# Side-chain preferences at the interface between a nanobody and a Haloarcula cupin

The surface that the nanobody covers on its target, a cupin type-2 domain-containing protein from Haloarcula, consists mostly of loops. It is rich in aspartate, and small nonpolar side chains and prolines lie among the charges. All structures and effects described here are predictions from computer models, and none has been checked by experiment.

Target sequence: MGYHHFAVDDIEPTPDRPSVQRSISDAAGLDNAAVNVYEVAPGDDIPLAYHYHDDQEELFYVLSGTLAVETPEGTYEVDENEVFVVEPDSPQRAHNPESATESVKTIVIGAPAVDDVHPYDPE

Starting nanobody sequence: EVQLVESGGGQVETGGSLRLSCQASGSLDNFYFVAWFRQRPGKEREFVATIMIKDGETTYGSSVKGRFTISRDNAKSTVYLQMNSLKPEDTAVYYCYAYSWRSESWGQGTQVTVSS

Predicted starting complex, target first:
Amino acid sequence: MGYHHFAVDDIEPTPDRPSVQRSISDAAGLDNAAVNVYEVAPGDDIPLAYHYHDDQEELFYVLSGTLAVETPEGTYEVDENEVFVVEPDSPQRAHNPESATESVKTIVIGAPAVDDVHPYDPE
Amino acid sequence: EVQLVESGGGQVETGGSLRLSCQASGSLDNFYFVAWFRQRPGKEREFVATIMIKDGETTYGSSVKGRFTISRDNAKSTVYLQMNSLKPEDTAVYYCYAYSWRSESWGQGTQVTVSS
């Protein structure tokens, strides 16, 4: 039995990342889902760049800014207070375009917490 | 926290070869895969090659397939990228990346410059 309460800004960012990642799932010791908050400057990606999962579902909830999500079907613009959900076997690349004027802040949830990611070459 | 340090970058002529190394500060056994990514001038970071730690299976981006080979030495906690038949378009900062669902690490990158 356990309860966790903390401010996201008090979580230390994961070092050496293209975008700023603060891991709620690590801070709370969760085993069933990866839960991270990202701050993505213009021109940066949410790691892993273009990829898909065999089993994991991913959910992006945008807290501020507009997240661009490239898919083989086209690009989605996910605005503040909108959600983008990615099914297994669905390649995607979430990023903040170089042309953007502000950073994107988004919570990203991946469940189940499994190693099943594959880099994807759209070319 | 596992730290990754790339080395082996430098300048080489078209058609030449380089071997990049990625040294991890700890065991690779806890990662699902290790990969190389690169960022070409004016481009976003792109996938180059992956090696699965458990079984050694490798995957390559279409632009490097047949020219680059990823390998590992688990005893030295090191992953390599052998780059052959280099072209000017291979000029980039090359990054090492180690992934598991619980943890991921990026290296700081090493510059590769291929002159014509």

Numbering is sequential along each chain and follows no antibody scheme. Residues belong to the nanobody unless identified as the target's.

In the starting model, Tyr32 and Phe33 of CDR1 and Tyr99 and Trp101 of CDR3 lie along the target's C-terminal segment, from Ala113 to Pro119. Arg102 and Glu104 form salt bridges with target Asp31 and Arg17, respectively, while Tyr97 and framework Phe37 rest against target Leu48. Each variant is compared with the parent sequence, meaning the best design at that point.

## Along the target's C-terminal segment

The substitution Tyr32→Thr is predicted to be harmful. In the parent, the tyrosine lies against target Asp115 and Asp116, a surface that the short, branched threonine may be unable to span. The variant has no reliably modelled binding position, so its own contacts are unknown.

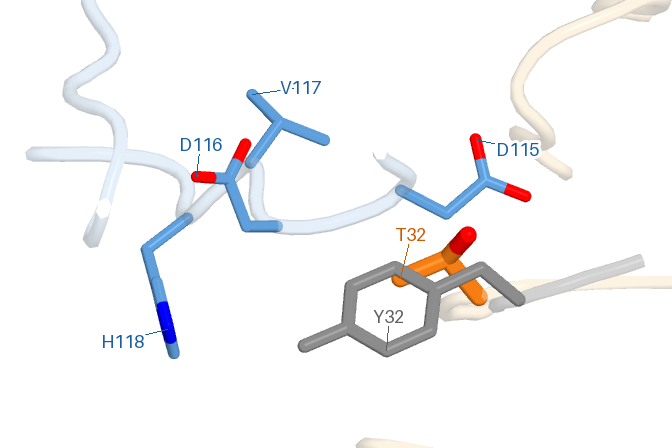
Tyr32→Thr beside target Asp115 and Asp116, with the old side chain in gray, the new one in orange and target residues in blue. Dashes in these pictures mark polar contacts in a single prediction; only those that persist from model to model count as bonds in the text.

With Tyr32→Phe and Trp101→Arg together, computed binding goes down. Trp101 ordinarily touches target Asp31, Ala34, Ala113, Val114 and Asp115, and makes a backbone hydrogen bond to the last of these. Arginine might suit the nearby acids, but it lacks the broad indole face, and phenylalanine removes the hydroxyl at position 32. The modelled complex is too uncertain to show what either does.

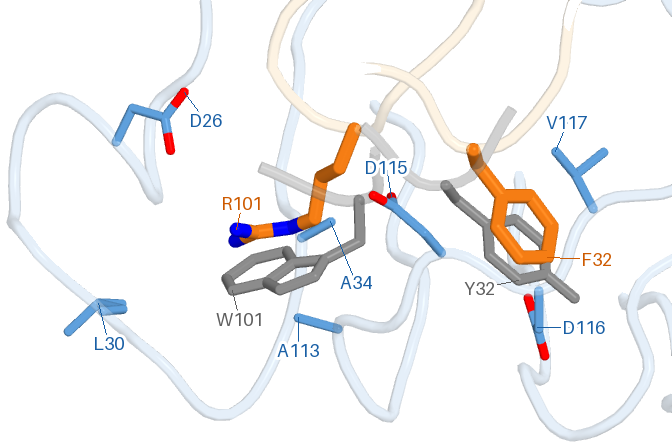
Tyr32→Phe and Trp101→Arg with target Ala34, Ala113, Asp115 and Asp116.

Combining Phe33→Leu with Thr50→Trp in CDR2 is predicted to be helpful. Phe33 covers target Val117 and Pro119, whereas leucine only grazes the valine. Position 50 changes in the opposite sense: threonine scarcely reaches target Pro119, but tryptophan lies across target Val117, His118 and Pro119. Thr59 also gains contact with that proline. The indole plausibly takes over this largely nonpolar patch, although the two effects cannot be separated. Both substitutions enter the parent sequence.

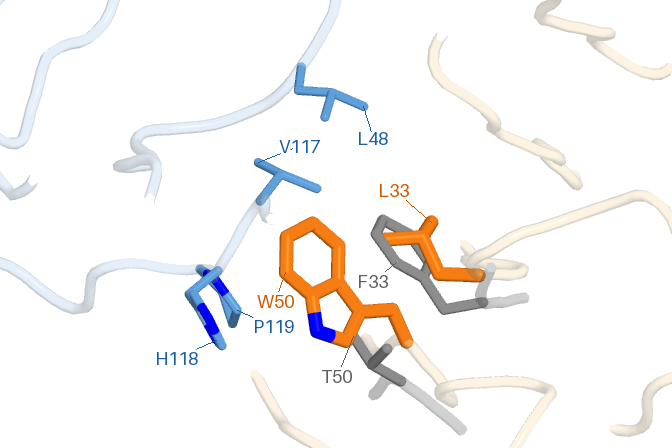
Phe33→Leu and Thr50→Trp with target Leu48, Val117, His118 and Pro119.

Tyr32→Gly with Trp101→Gln reduces predicted binding. In the new parent, Tyr32 also touches target Val117 and hydrogen-bonds to its backbone. Glycine has no side chain to do either, and glutamine offers far less nonpolar surface than tryptophan. These losses may be why no dependable complex emerges.

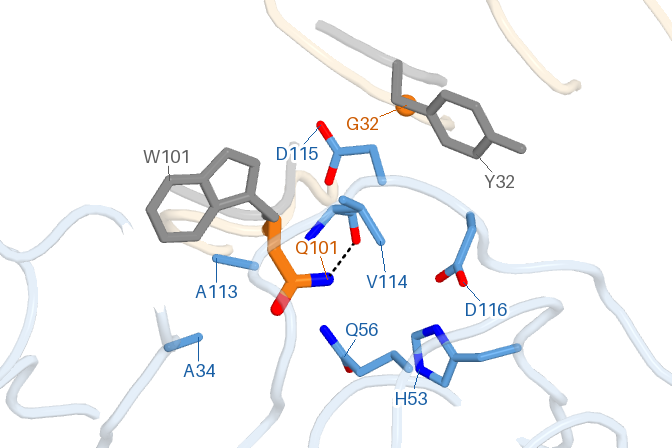
Tyr32→Gly and Trp101→Gln near target Ala34 and Ala113 to Asp116.

The pair Tyr32→Lys and Trp101→Ser is predicted to be severely damaging. Both rings that contact target Asp115 disappear, and the nanobody's placement becomes uncertain. A positive charge near the target's aspartates apparently cannot make up for the lost packing.

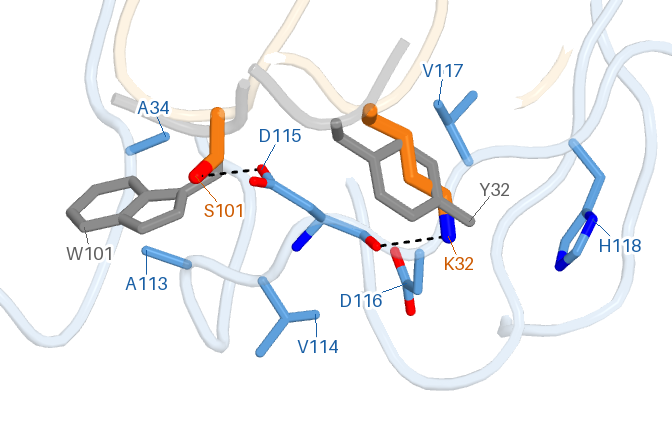
Tyr32→Lys and Trp101→Ser near target Ala34, Asp115, Asp116 and Val117.

With Tyr99→Leu alone, computed binding goes down sharply. The parent's tyrosine rests on target Val117, while the leucine variant cannot be positioned with confidence. Since leucine is itself hydrophobic, the site seems to need something more specific, perhaps the reach, flat ring or hydroxyl of tyrosine.

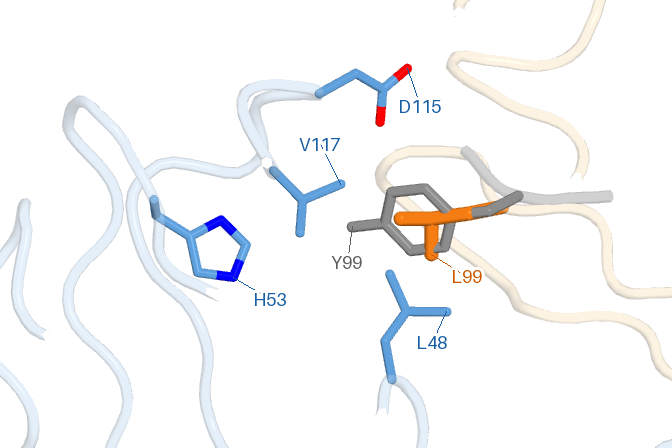
Tyr99→Leu with target Leu48, His53, Asp115 and Val117.

A variant carrying Trp101→Phe and Arg102→Gly is predicted to bind less well. Phenylalanine keeps the backbone hydrogen bond to target Asp115 and the packing against target Ala34, Ala113 and Val114. It exchanges packing on the aspartates for contacts with target Ala33, Gln56, Gly110 and Pro112. Glycine, meanwhile, gives up the salt bridge to target Asp31 and only brushes the surface. The missing charge pair, a more flexible loop or the smaller ring could each contribute.

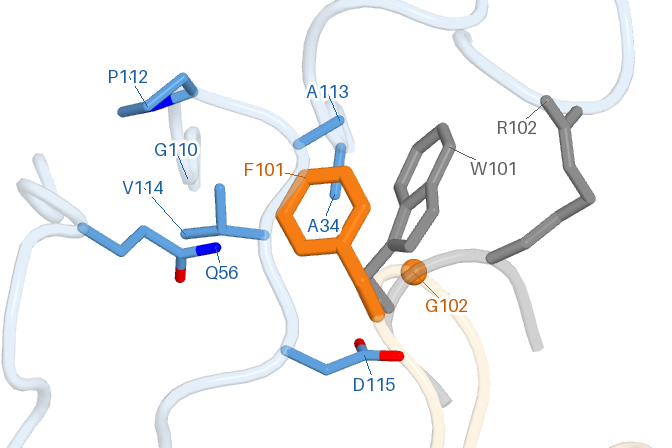
Trp101→Phe and Arg102→Gly with target Ala34, Gln56, Pro112 and Asp115.

Together, Tyr32→Met and Trp101→Glu are predicted to be very harmful. No trustworthy arrangement is obtained, but the chemistry suggests a reason. Flexible chains replace both rings, and glutamate brings a negative charge to a position that faces target Asp31 and Asp115.

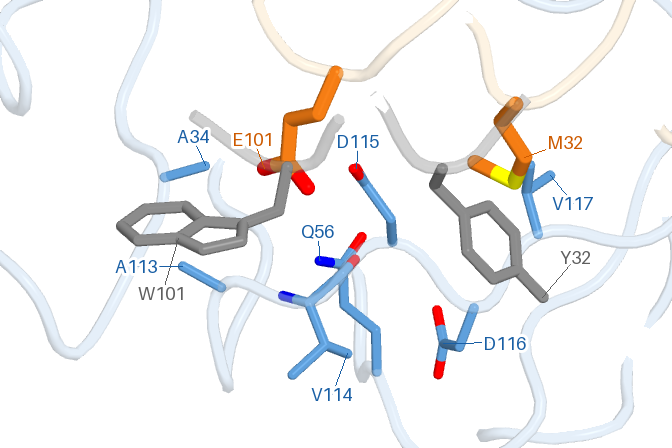
Tyr32→Met and Trp101→Glu beside target Ala34 and Ala113 to Val117.

## Across the CDR loops

Pairing Tyr99→Val with Glu104→Thr greatly reduces predicted binding. In the parent, Glu104 pairs with target Arg17, hydrogen-bonds to target Gln21 and Tyr38, and touches target Pro47. Short, neutral threonine is unlikely to sustain this network, though the model is too uncertain to tell. Given the leucine result, losing the Tyr99 ring from target Val117 might itself suffice.

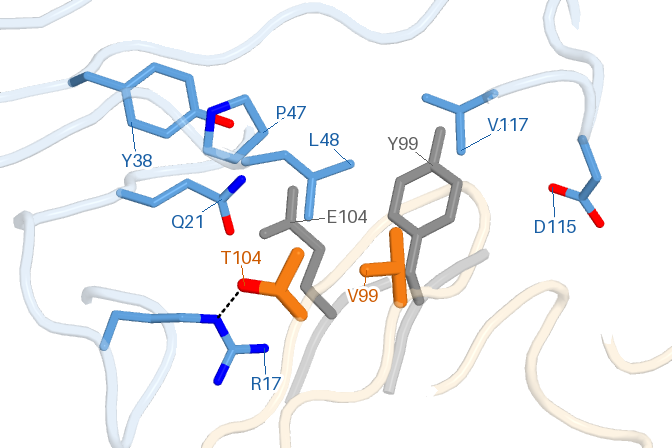
Tyr99→Val and Glu104→Thr with target Arg17, Gln21, Tyr38, Pro47 and Val117.

When Trp101→Lys accompanies Arg102→His, predicted binding is reduced. Lysine retains the backbone hydrogen bond and contact with target Val114 and Asp115, but no longer covers target Asp31, Ala34 or Ala113. Histidine does not reproduce the salt bridge, and Glu104 loses a contact with target Pro47. Keeping the backbone bond thus appears insufficient when the surrounding side-chain contacts thin out.

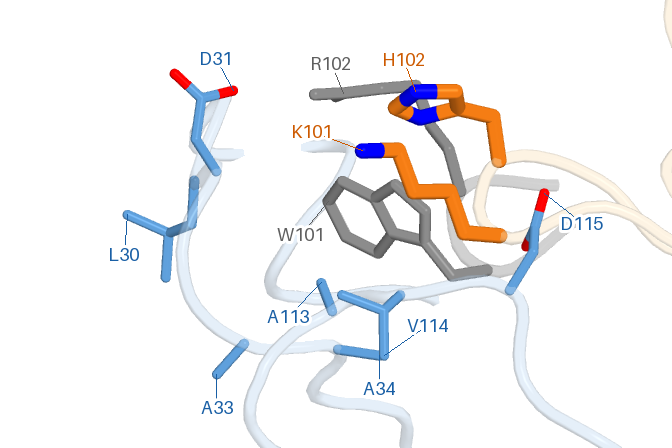
Trp101→Lys and Arg102→His with target Asp31, Ala34, Val114 and Asp115.

Trp50→Lys with Tyr99→Ser is predicted to be highly damaging. Both original rings lie against target Val117, and Trp50 extends to target Pro119. Polar replacements probably leave this patch poorly covered, although no reliable placement is found.

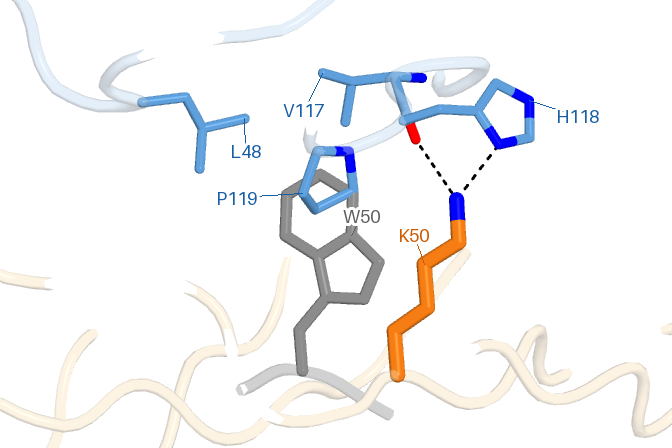
Trp50→Lys near target Leu48, Val117, His118 and Pro119.

After Tyr32→Asp and Arg102→Glu, computed binding goes down steeply. The variant's contacts are unresolved, but repulsion is a likely cause: one acid replaces the ring beside target Asp115 and Asp116, and the other replaces the positive partner of target Asp31.

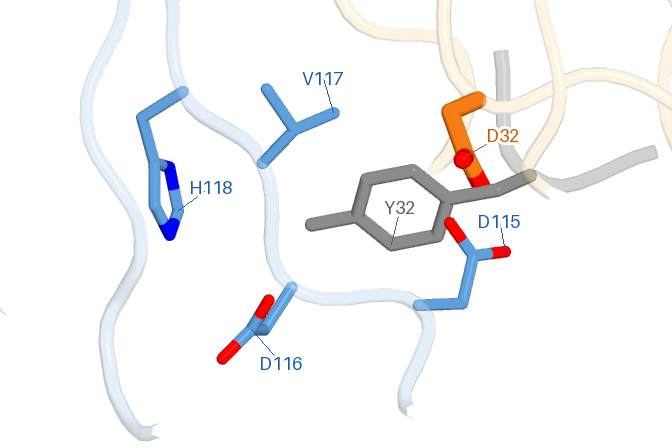
Tyr32→Asp beside target Asp115 to His118.

The combination of Tyr32→Met and Trp50→Thr is predicted to be very harmful and yields no dependable complex. Threonine is the starting residue at position 50, but Phe33 is no longer there to cover target Val117 and Pro119. With Tyr32 also gone, this stretch may have too little aromatic contact.

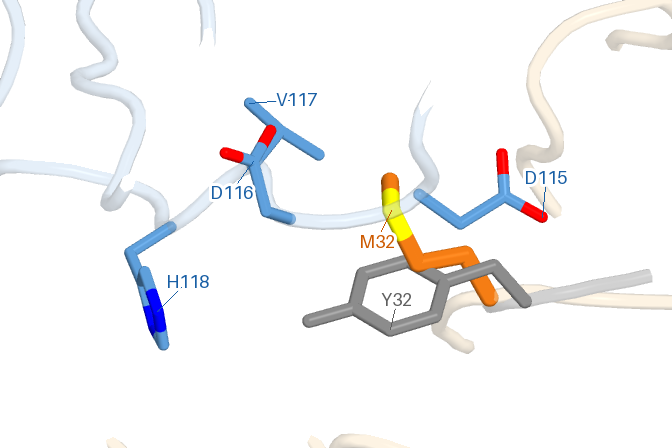
Tyr32→Met beside target Asp115 to His118.

## Around target Pro47, Leu48 and the N-terminal loop

On its own, Tyr97→Thr is predicted to be advantageous. Tyrosine rests against target Leu48, whereas threonine hardly reaches it, and Glu104 loses contact with target Pro47. These contacts do not explain the gain, although a smaller side chain might relieve crowding. Thr97 joins the parent sequence.

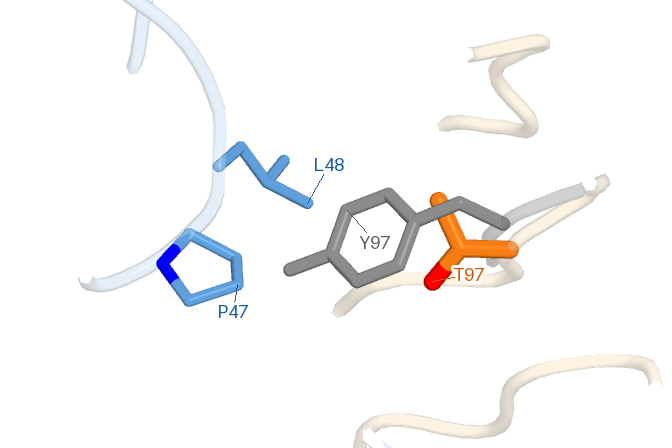
Tyr97→Thr with target Pro47 and Leu48.

With Thr97→Glu and Ser100→Lys, predicted binding is strongly reduced. Both positions touch the target only marginally, before and after. Elsewhere, Arg102 gains a hydrogen bond to the backbone of target Leu30, but Trp101 loses its packing against target Val114 and Asp115. The cost may come from a shift of CDR3, or from placing a charge beside the target's nonpolar Pro47 and Leu48.

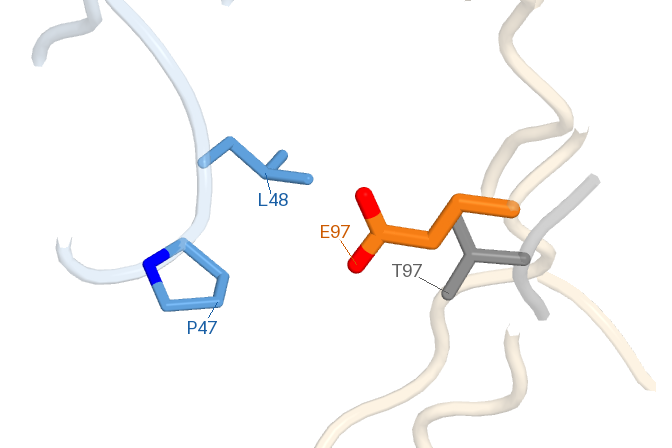
Thr97→Glu with target Pro47 and Leu48.

When Leu33→Gly is combined with Glu104→Tyr, computed binding goes up. Glycine gives up only faint contacts with target Leu48 and Val117. Tyrosine trades the salt bridge with target Arg17 for packing against target Pro15, Gln21 and Pro47, and a hydrogen bond to the backbone of target Ser19. Ser62 regains hydrogen bonds to target Asp121, and Glu44 leaves target Gly43 and the like-charged Asp45, while Tyr32 loses its bond to the target backbone. A ring plausibly suits the proline-rich site, but neither substitution is tested alone. Both are retained.

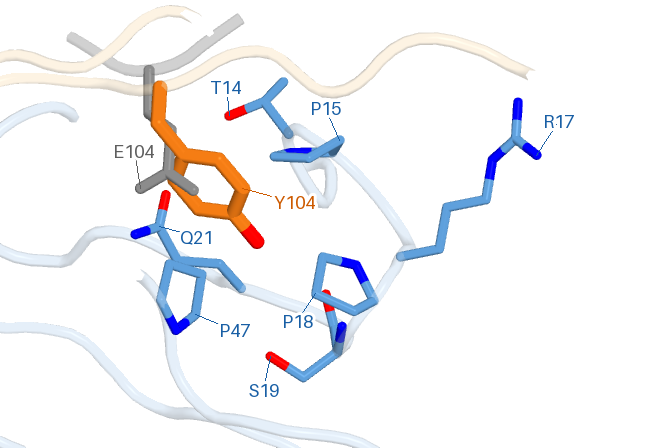
Glu104→Tyr with target Pro15, Arg17, Ser19, Gln21 and Pro47.

## The interface as a whole

The best design carries Phe33→Gly, Thr50→Trp, Tyr97→Thr and Glu104→Tyr. Its predicted binding is much improved over the start, and its interface is modelled with moderate confidence.

Final nanobody sequence: EVQLVESGGGQVETGGSLRLSCQASGSLDNFYGVAWFRQRPGKEREFVAWIMIKDGETTYGSSVKGRFTISRDNAKSTVYLQMNSLKPEDTAVYYCTAYSWRSYSWGQGTQVTVSS

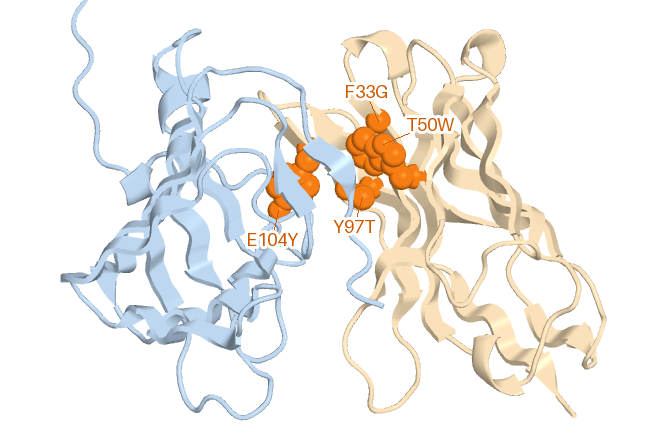
The final complex, with the target in pale blue, the nanobody in pale orange and side chains that differ from the start as orange spheres.

The predictions favor aromatic side chains along the target's C-terminal segment: Tyr32 over target Asp115 to Val117, Trp50 and Tyr99 around target Leu48 and Val117, and Trp101 between target Ala34 and Ala113 to Asp115. Single substitutions support the two tyrosines, whereas evidence for the tryptophans comes only from paired changes. Paired changes likewise favor Arg102 opposite target Asp31 and Tyr104 between target Pro15 and Pro47. Framework Phe37, Phe47 and Trp106 add packing, and Glu44, Arg45 and Ser62 add polar contacts, though none of these is varied.

Bulk is not favored everywhere: threonine is preferred to tyrosine at position 97, and glycine is accommodated at 33 alongside Trp50 and Tyr104. The models argue against replacing the central rings with small, flexible or charged side chains, against placing acids opposite the target's aspartates, and against neighboring changes that loosen the packing of Trp101.